# A minibinder for RPB7, mutation by mutation

Target, RNA polymerase II subunit RPB7 from environmental samples: MYIMDDLFQTQFISEKIKVAYNRLGKDMESYFKSYVESHIEGKCRNEGYIRIGSSKVFHYSSGLLQGSDVYFTVIFEVQCCTPYEDMTLTCIVKNINKIGIRCIIQEDENPMNVFISSEHNSQLEMDKYKEGDSVQVKVLGHRYELNDTFISIIAEII

Starting minibinder, 84 residues: GDDDDDEEEEEELIMMLIMFIALFRNIIQLLRALIRAVRDEDDGNDERRRRRKRRRIRMLRYFIKMVREAQKAIQEALREAKNQ

The two are predicted to dock like this:
Amino acid sequence: MYIMDDLFQTQFISEKIKVAYNRLGKDMESYFKSYVESHIEGKCRNEGYIRIGSSKVFHYSSGLLQGSDVYFTVIFEVQCCTPYEDMTLTCIVKNINKIGIRCIIQEDENPMNVFISSEHNSQLEMDKYKEGDSVQVKVLGHRYELNDTFISIIAEII
Amino acid sequence: GDDDDDEEEEEELIMMLIMFIALFRNIIQLLRALIRAVRDEDDGNDERRRRRKRRRIRMLRYFIKMVREAQKAIQEALREAKNQ
């Protein structure tokens, strides 16, 4: 049994952002802040799920003119949820049926949907649980794709 | 030193550290893919094969932990470089 790391960890991510020449201004940091909030936060990318409201514009390059557009390499500091097998999660029961139990991490901005299947949990007693219960699980597998709004987790109950 | 040279050196350091952060992230992803592959291997109900499988997974997890610690150190260096 391991002491669980925080679900969200600091990550630095790089993004190439195209800005039309007529949109250039003296406050490019605000432009990039709006960009990360609208295009990256609350969604999955290769690094994992990016927490809404967590991003900072850490650094951006000099603009590179190409045609009528200017390209910037922008570095964002974000809070990122990256799943891995055998990690321990504390989650809240939302749905129960004979196939299994679906859990979430939190009601507002849920980064993960956690499925505790009866197939992987042979001694699971469905009667023991109800909506709103807090349970601990160990991750058996995970899946997410670009722009998903949550990570899918298959887990066993501890 | 020259102000232009100092800004270029800072930019180069920042981009280098970002590159290492991304590299270590990729290494961790590969190690986790290896853990999945080892877990999915058929052990044929052989206790010796199951023990070997568990040992390999433990070793891969330890390696991931070490790479993650190195990545955290690089992230700290990145913050220090920006503050210069």
């Amino acid at each position: 049994m391991y002491i669980m790391d925080d679900l969200f960890q600091t990550q630095f991510i790089s993004e190439k952002i195209k800005v039309a020449y007529n949109r250039l201004g003296k406050d490019m940091e605000s432009y990039f802040k709006s960009y990360v909030e609208s295009h990256i936060e609350g969604k999955c990318r290769n690094e994992g799920y990016i927490r809404i409201g967590s991003s900072k514009v850490f650094h951006y390059s000099s603009g590179l003119l190409q045609g009528s557009d200017v390209y910037f390499t922008v570095i964002f500091e974000v809070q990122c949820c990256t799943p891995y097998e055998d990690m321990t999660l504390t989650c809240i029961v939302k749905n129960i049926n004979k196939i299994g139990i679906r859990c979430i991490i939190q009601e507002d901005e849920n980064p993960m949907n956690v499925f505790i299947s009866s197939e992987h949990n042979s001694q699971l007693e469905m009667d023991k649980y109800k909506e709103g219960d807090s349970v601990q699980v160990k991750v058996l597998g995970h899946r997410y794709e670009l722009n998903d709004t949550f990570i899918s987790i298959i887990a066993e109950i501890i | 030193g020259d102000d232009d040279d100092d800004e270029e050196e800072e930019e180069e350091l920042i981009m280098m550290l970002i590159m290492f952060i991304a590299l270590f992230r990729n290494i961790i992803q590969l190690l986790r893919a290896l853990i999945r592959a080892v877990r999915d291997e058929d052990d044929g109900n052989d206790e010796r094969r199951r023990r070997r499988k568990r040992r390999r997974i433990r070793m891969l997890r330890y390696f991931i932990k070490m790479v993650r610690e190195a990545q955290k150190a690089i992230q700290e260096a990145l913050r220090e470089a920006k503050n210069q």

RPB7 pairs with RPB4 to form the stalk of RNA polymerase II. Every structure and every binding change described here is a computer model's prediction; nothing was observed at the bench.

The site combines two surfaces. One is a strand surface where the target shows F12, F58, H59, T73 and I75, largely nonpolar or aromatic. The other is a rim with acidic residues: E47, E77, E85 and D86, with T82, P83 and Y84 nearby.

The binder meets it with two helices. On helix 1, E11 and I14 touch the target's H59, I18 and I21 reach F12, and a row of arginines (R25, R32, R36, R39) runs along the rim. On helix 2, Q75, L78, R79 and K82 cover F12, F58 and E77. Each mutant below is compared with the reference, the best design so far.

## K to I at position 82

K82 lies near the end of helix 2, where it packs against the target's F58 and hydrogen-bonds to that residue's backbone. The mutant is strongly disfavored by the calculation, and the model no longer settles on a placement for the binder. Isoleucine is nonpolar and cannot replace the side-chain hydrogen bond, a likely part of the loss. The reference keeps K82.

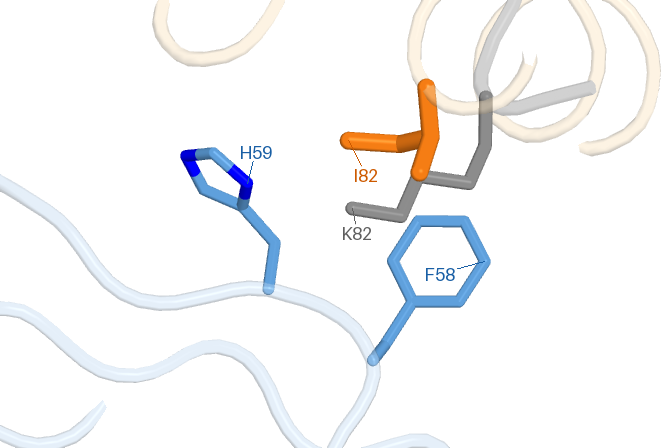
K to I at position 82, with the old side chain in gray, the new one in orange, and the target's F58 and H59 in blue. These views use one predicted model apiece and draw its polar contacts as dashes; the text goes by what most predictions agree on, which may be fewer bonds.

## M to E at position 15, R to H at position 32

Both residues are on helix 1. M15 only grazes the target's T73 and I75, while R32 packs against Y84. The calculation neither favors nor disfavors the pair, so neither is carried forward. E15 makes no lasting contact, and H32 still packs on Y84, perhaps because its aromatic ring suits a tyrosine neighbor.

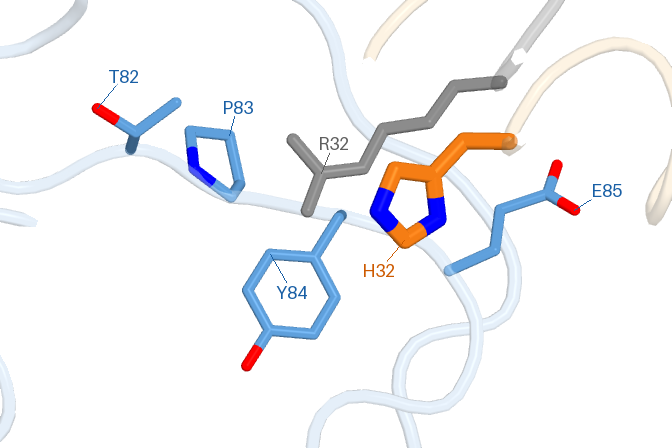
R to H at position 32, shown with the target's T82, P83, Y84 and E85.

## I to V at position 18

I18, in the middle of helix 1's contact face, packs on the target's F12 and I75. This mutant is favored by the calculation, and V18 enters the reference. Valine keeps I75 but gives up F12, while the binder's M15 now packs on T73. The smaller side chain may allow a better overall fit, though the contacts alone do not prove it.

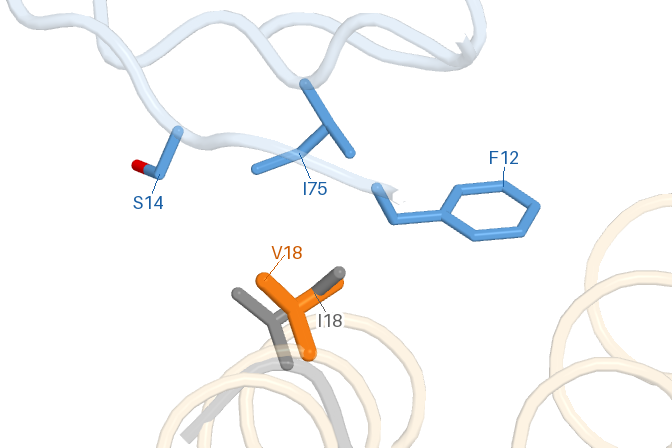
I to V at position 18, shown with the target's F12, S14 and I75.

## R to D at position 25, R to H at position 32, L to I at position 78

In the reference, R25 hydrogen-bonds to the target's Q11 and pairs its charge with E47. R32 packs on Y84, and L78 on helix 2 sits against F12 and F58. Together the three mutations are strongly disfavored, with no dependable placement left to read contacts from. Aspartate would put a negative charge near E47, a plausible source of trouble, but the change at 78 could contribute too. All three are dropped.

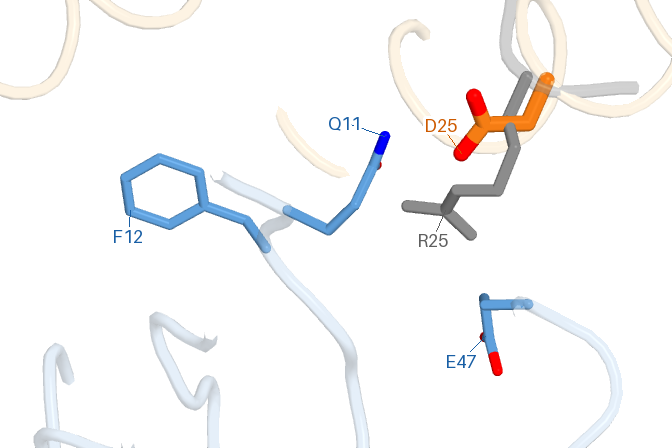
R to D at position 25, with the mutant laid onto the earlier design's pose, near the target's Q11, F12 and E47.

## D to R at position 40

D40 sits toward the end of helix 1 and has no steady contact with the target. Reversing its charge is neutral in the calculation. R40 finds no steady partner either, which fits the lack of change, and D40 stays.

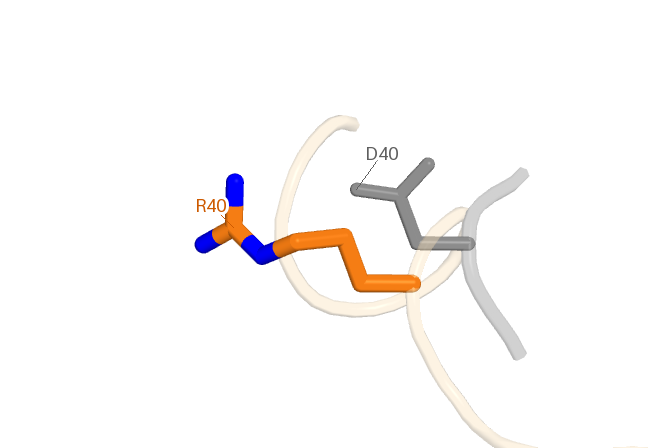
D to R at position 40, with no target residue close enough to be drawn.

## I to M at position 14, R to H at position 25, R to H at position 32

I14 packs on the target's H59, R25 engages Q11 and E47, and R32 lies on Y84. The calculation favors this triple mutant, and all three mutations join the reference.

M14 still packs on H59 and H32 on Y84. H25 gives up the salt bridge but touches both E47 and T82. Elsewhere, the binder's R36 gains a hydrogen bond to the backbone of the target's L140, and K82 bonds to the backbone of F58. The gain belongs to the set; nothing here isolates one member.

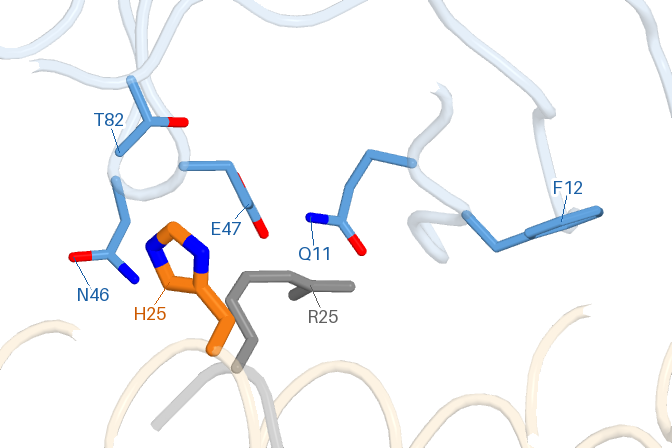
R to H at position 25, shown with the target's Q11, F12, N46, E47 and T82.

## D to E at position 5, D to R at position 40

Neither aspartate has a steady target contact; D5 is near the start of helix 1 and D40 near its end. The calculation sees no meaningful difference. Both new side chains remain without steady contacts, and the reference is unchanged.

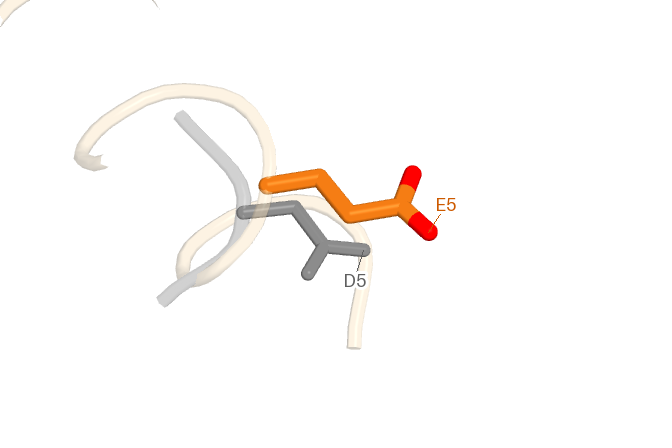
D to E at position 5, with no target residue close enough to be drawn.

## D to A at position 6, E to A at position 12

These two acidic residues on helix 1 make no steady contact with the target. Removing their charges leaves the prediction about level, so neither mutation is kept. The alanines touch nothing steadily. R36 loses its hydrogen bond to the backbone of L140, apparently at little cost.

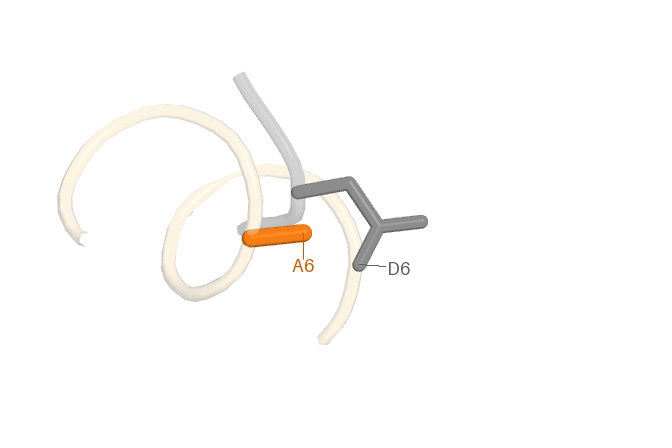
D to A at position 6, with no target residue close enough to be drawn.

## R to M at position 68

R68, on helix 2, has no steady contact in the reference. Exchanging its charge for a nonpolar side chain is neutral by the calculation. M68 gains no steady contact, and R68 remains.

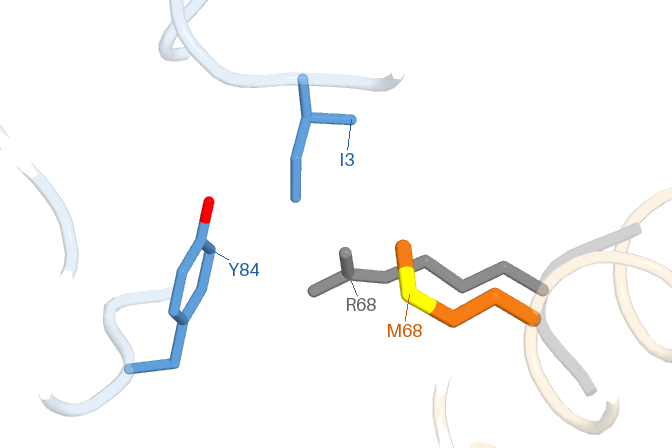
R to M at position 68, shown with the target's I3 and Y84.

## M to K at position 14, M to Q at position 15, Q to N at position 75

M14 packs on the target's H59, and M15 on T73 and I75. From helix 2, Q75 packs on F12 and hydrogen-bonds to the backbone of T10. This combination is strongly disfavored, and the reference stands.

The binder shifts to a different pose. K14 scarcely meets F58, Q15 scarcely meets H59, and N75 now packs on Q11 and bonds to the backbone of F12. Losing M14's nonpolar packing may contribute, but the three effects cannot be separated, and a polar residue at 15 was tolerated earlier.

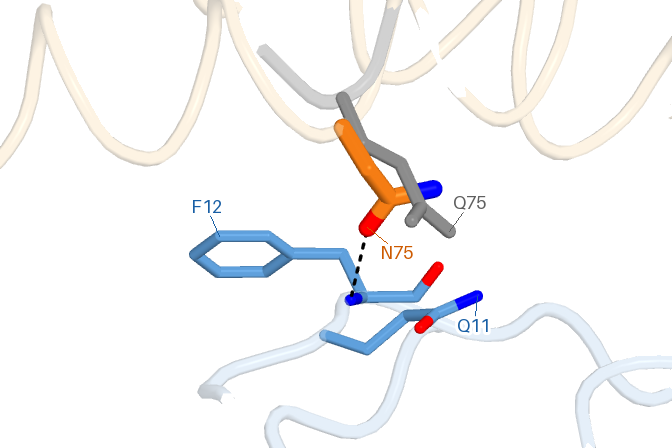
Q to N at position 75, with the old binder laid onto the new pose, near the target's Q11 and F12.

## R to A at position 36, D to R at position 40

R36 packs on the target's E85, forms a salt bridge with it, and hydrogen-bonds to the backbone of L140. D40 still has no steady contact. The double mutant is favored by the calculation, and both mutations enter the reference.

A36 keeps light company with E85 by packing on it, while R40 takes over the salt bridge. The binder's Q29 now packs on T82 and bonds to the backbone of P83, and R39 packs on D86. Since D to R at 40 was neutral without the change at 36, the gain seems to need A36, alone or with R40.

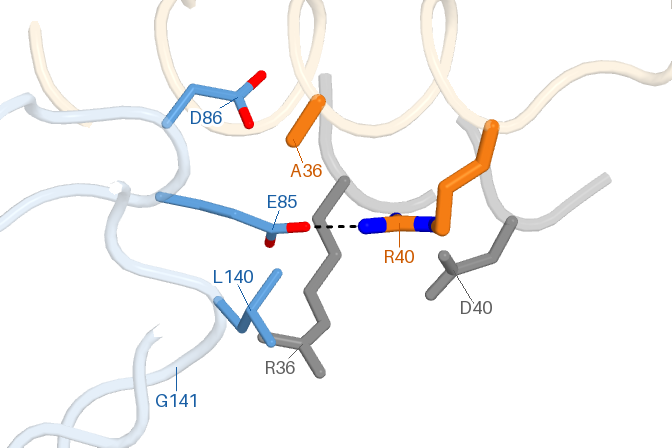
R to A at position 36 and D to R at position 40, shown with the target's E85, D86, L140 and G141.

## E to Q at position 7

E7, early in helix 1, has no steady target contact. Neutralizing its charge makes no real difference to the calculation. Q7 is equally idle; the binder's E11 loses its packing on S61, without visible consequence. E7 stays.

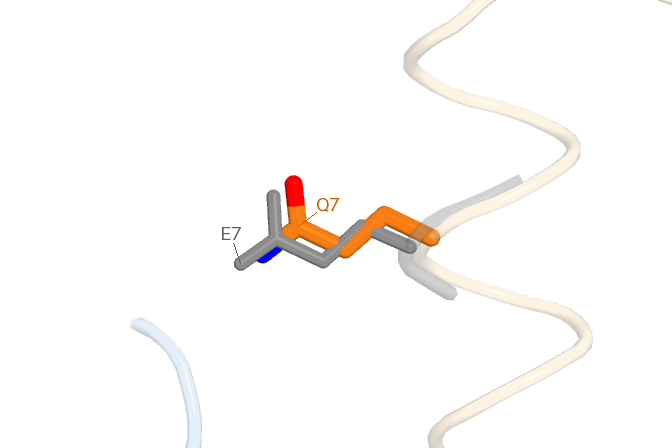
E to Q at position 7, with no target residue close enough to be drawn.

## M to E at position 15, F to I at position 20, R to M at position 68

M15 packs on the target's T73 and I75, F20 touches nothing steadily, and R68 just brushes Q9. The result is a draw, and the reference keeps all three residues. E15 hydrogen-bonds to S14 and still packs on T73, which may offset the lost contact with I75. I20 and M68 have no steady contacts, and R79 no longer packs on F12.

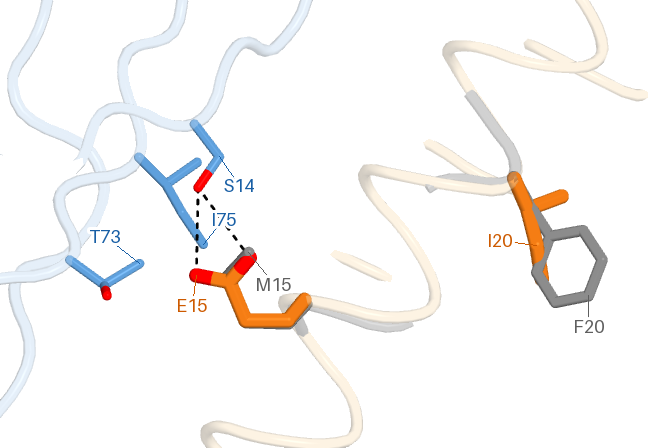
M to E at position 15 and F to I at position 20, shown with the target's S14, T73 and I75.

## D to E at position 5, D to A at position 6, M to A at position 16

All three positions are on helix 1, and none holds a steady target contact. The calculation rates the mutant level with the reference, which is retained. None of the new side chains reaches the target steadily, in keeping with that result.

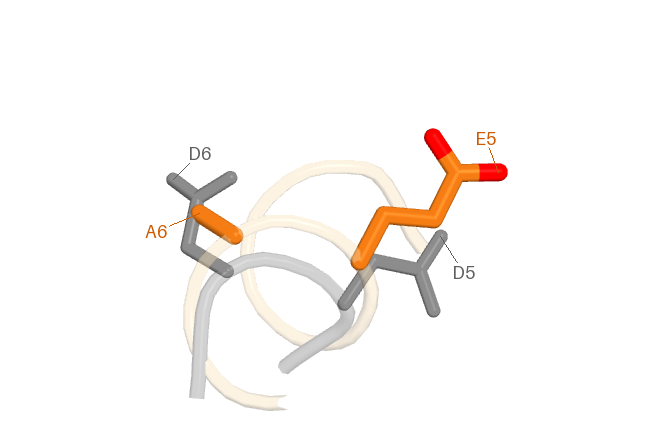
D to E at position 5 and D to A at position 6, with no target residue close enough to be drawn.

## I to R at position 35, R to Y at position 39, L to A at position 78

I35 has no steady target contact. R39 packs on and forms a salt bridge with the target's D86, and L78 packs on F12 and F58. The calculation strongly disfavors the mutant, and no reliable pose emerges. Tyrosine cannot supply arginine's positive charge, and alanine offers far less nonpolar surface than leucine. Either could matter, and the arginine at 35 is not excluded. The reference is unchanged.

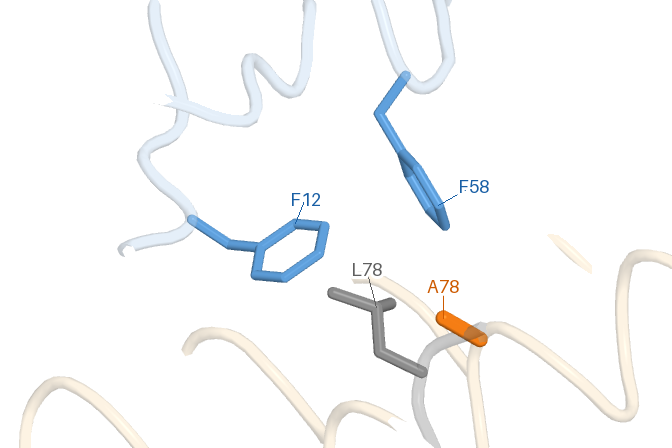
L to A at position 78, with the mutant laid onto the earlier design's pose, near the target's F12 and F58.

## I to M at position 35, R to K at position 68, L to R at position 78

Again I35 lacks a steady contact, R68 only brushes the target's Q9, and L78 rests on F12 and F58. This mutant, too, is strongly disfavored, and its placement is unresolved. A charged arginine in place of leucine between two phenylalanines is a reasonable suspect, though not an isolated one. None of the mutations is kept.

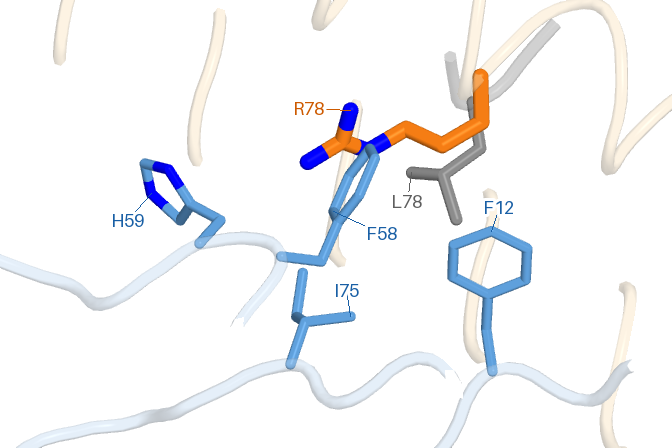
L to R at position 78, with the mutant laid onto the earlier design's pose, near the target's F12, F58, H59 and I75.

## N to A at position 83

N83, next to last in the binder, has no steady contact. Trimming it to alanine is neutral in the calculation. A83 makes no steady contact either, and N83 stays.

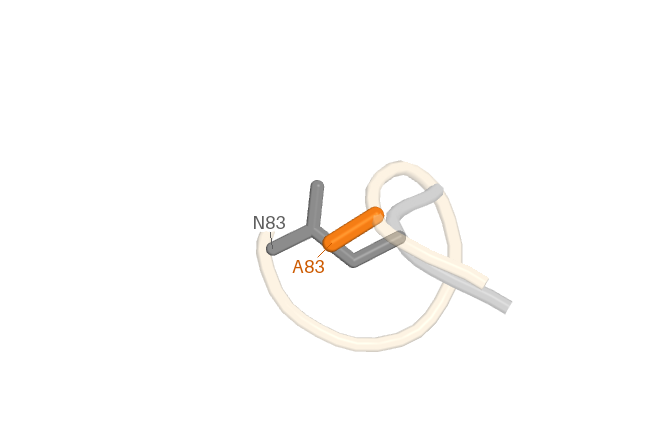
N to A at position 83, with no target residue close enough to be drawn.

## Q to K at position 71

Q71, on helix 2, barely reaches the target's Q11. The mutant comes out even with the reference, so Q71 is retained. K71 does hydrogen-bond to Q11, but the binder's Q75 loses its bond to the backbone of T10; the two changes may cancel.

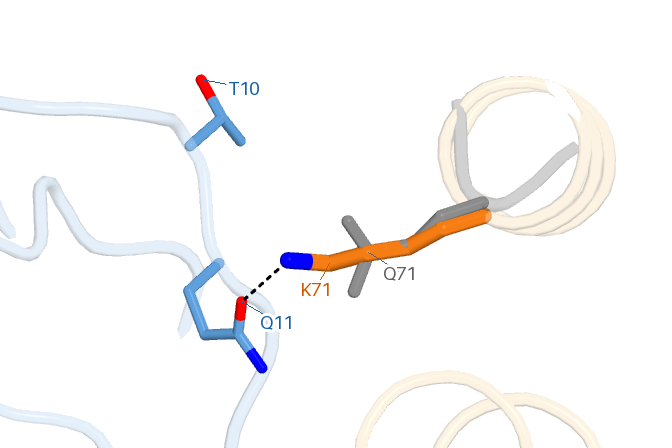
Q to K at position 71, shown with the target's T10 and Q11.

## The final design

The best design is the reference that gained A36 and R40. It carries six mutations relative to the start: I to M at 14, I to V at 18, R to H at 25, R to H at 32, R to A at 36 and D to R at 40. The calculation strongly favors it over the starting design, with a confident predicted interface. Whether it binds in reality is unknown.

Final minibinder: GDDDDDEEEEEELMMMLVMFIALFHNIIQLLHALIAAVRREDDGNDERRRRRKRRRIRMLRYFIKMVREAQKAIQEALREAKNQ

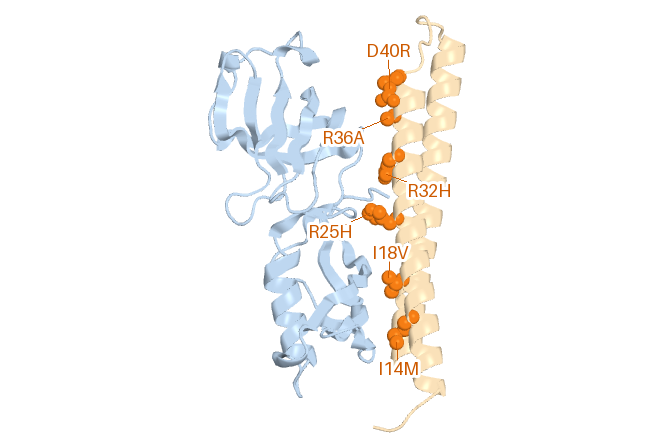
The whole final complex, with the target in pale blue, the binder in pale orange, and the side chains that differ from the start as orange spheres.

## What this target wants from a binder

The predictions favor a nonpolar center. L78 covers the target's F12 and F58, and all three mutants that changed it failed, though always alongside other mutations. Keeping leucine there is the cautious choice. V18 against I75 is the better-supported choice, since it was tested alone. M14 suits H59, although its gain came in a set. Position 15 tolerates glutamate as well as methionine.

Beside that center, K82 needs a side chain that can hydrogen-bond to the backbone of F58; isoleucine alone undid the predicted pose. Q75 makes a similar bond to T10, but its own importance was never isolated.

Along the rim, the predictions favor positive charge where it meets acid: R39 with D86, R40 with E85, and R79 with E77. More arginine is not automatically better, because the design improved when position 36 became alanine and position 40 took over the salt bridge. Histidine works at 25 and 32 in the final design, near E47 and Y84. Aspartate at 25 is best avoided, with the caution that it was tested only in a group.

Changes at positions 5, 6, 7, 12, 16 and 83, which lack steady contacts, made little predicted difference. Effort is better spent on the residues that meet the target.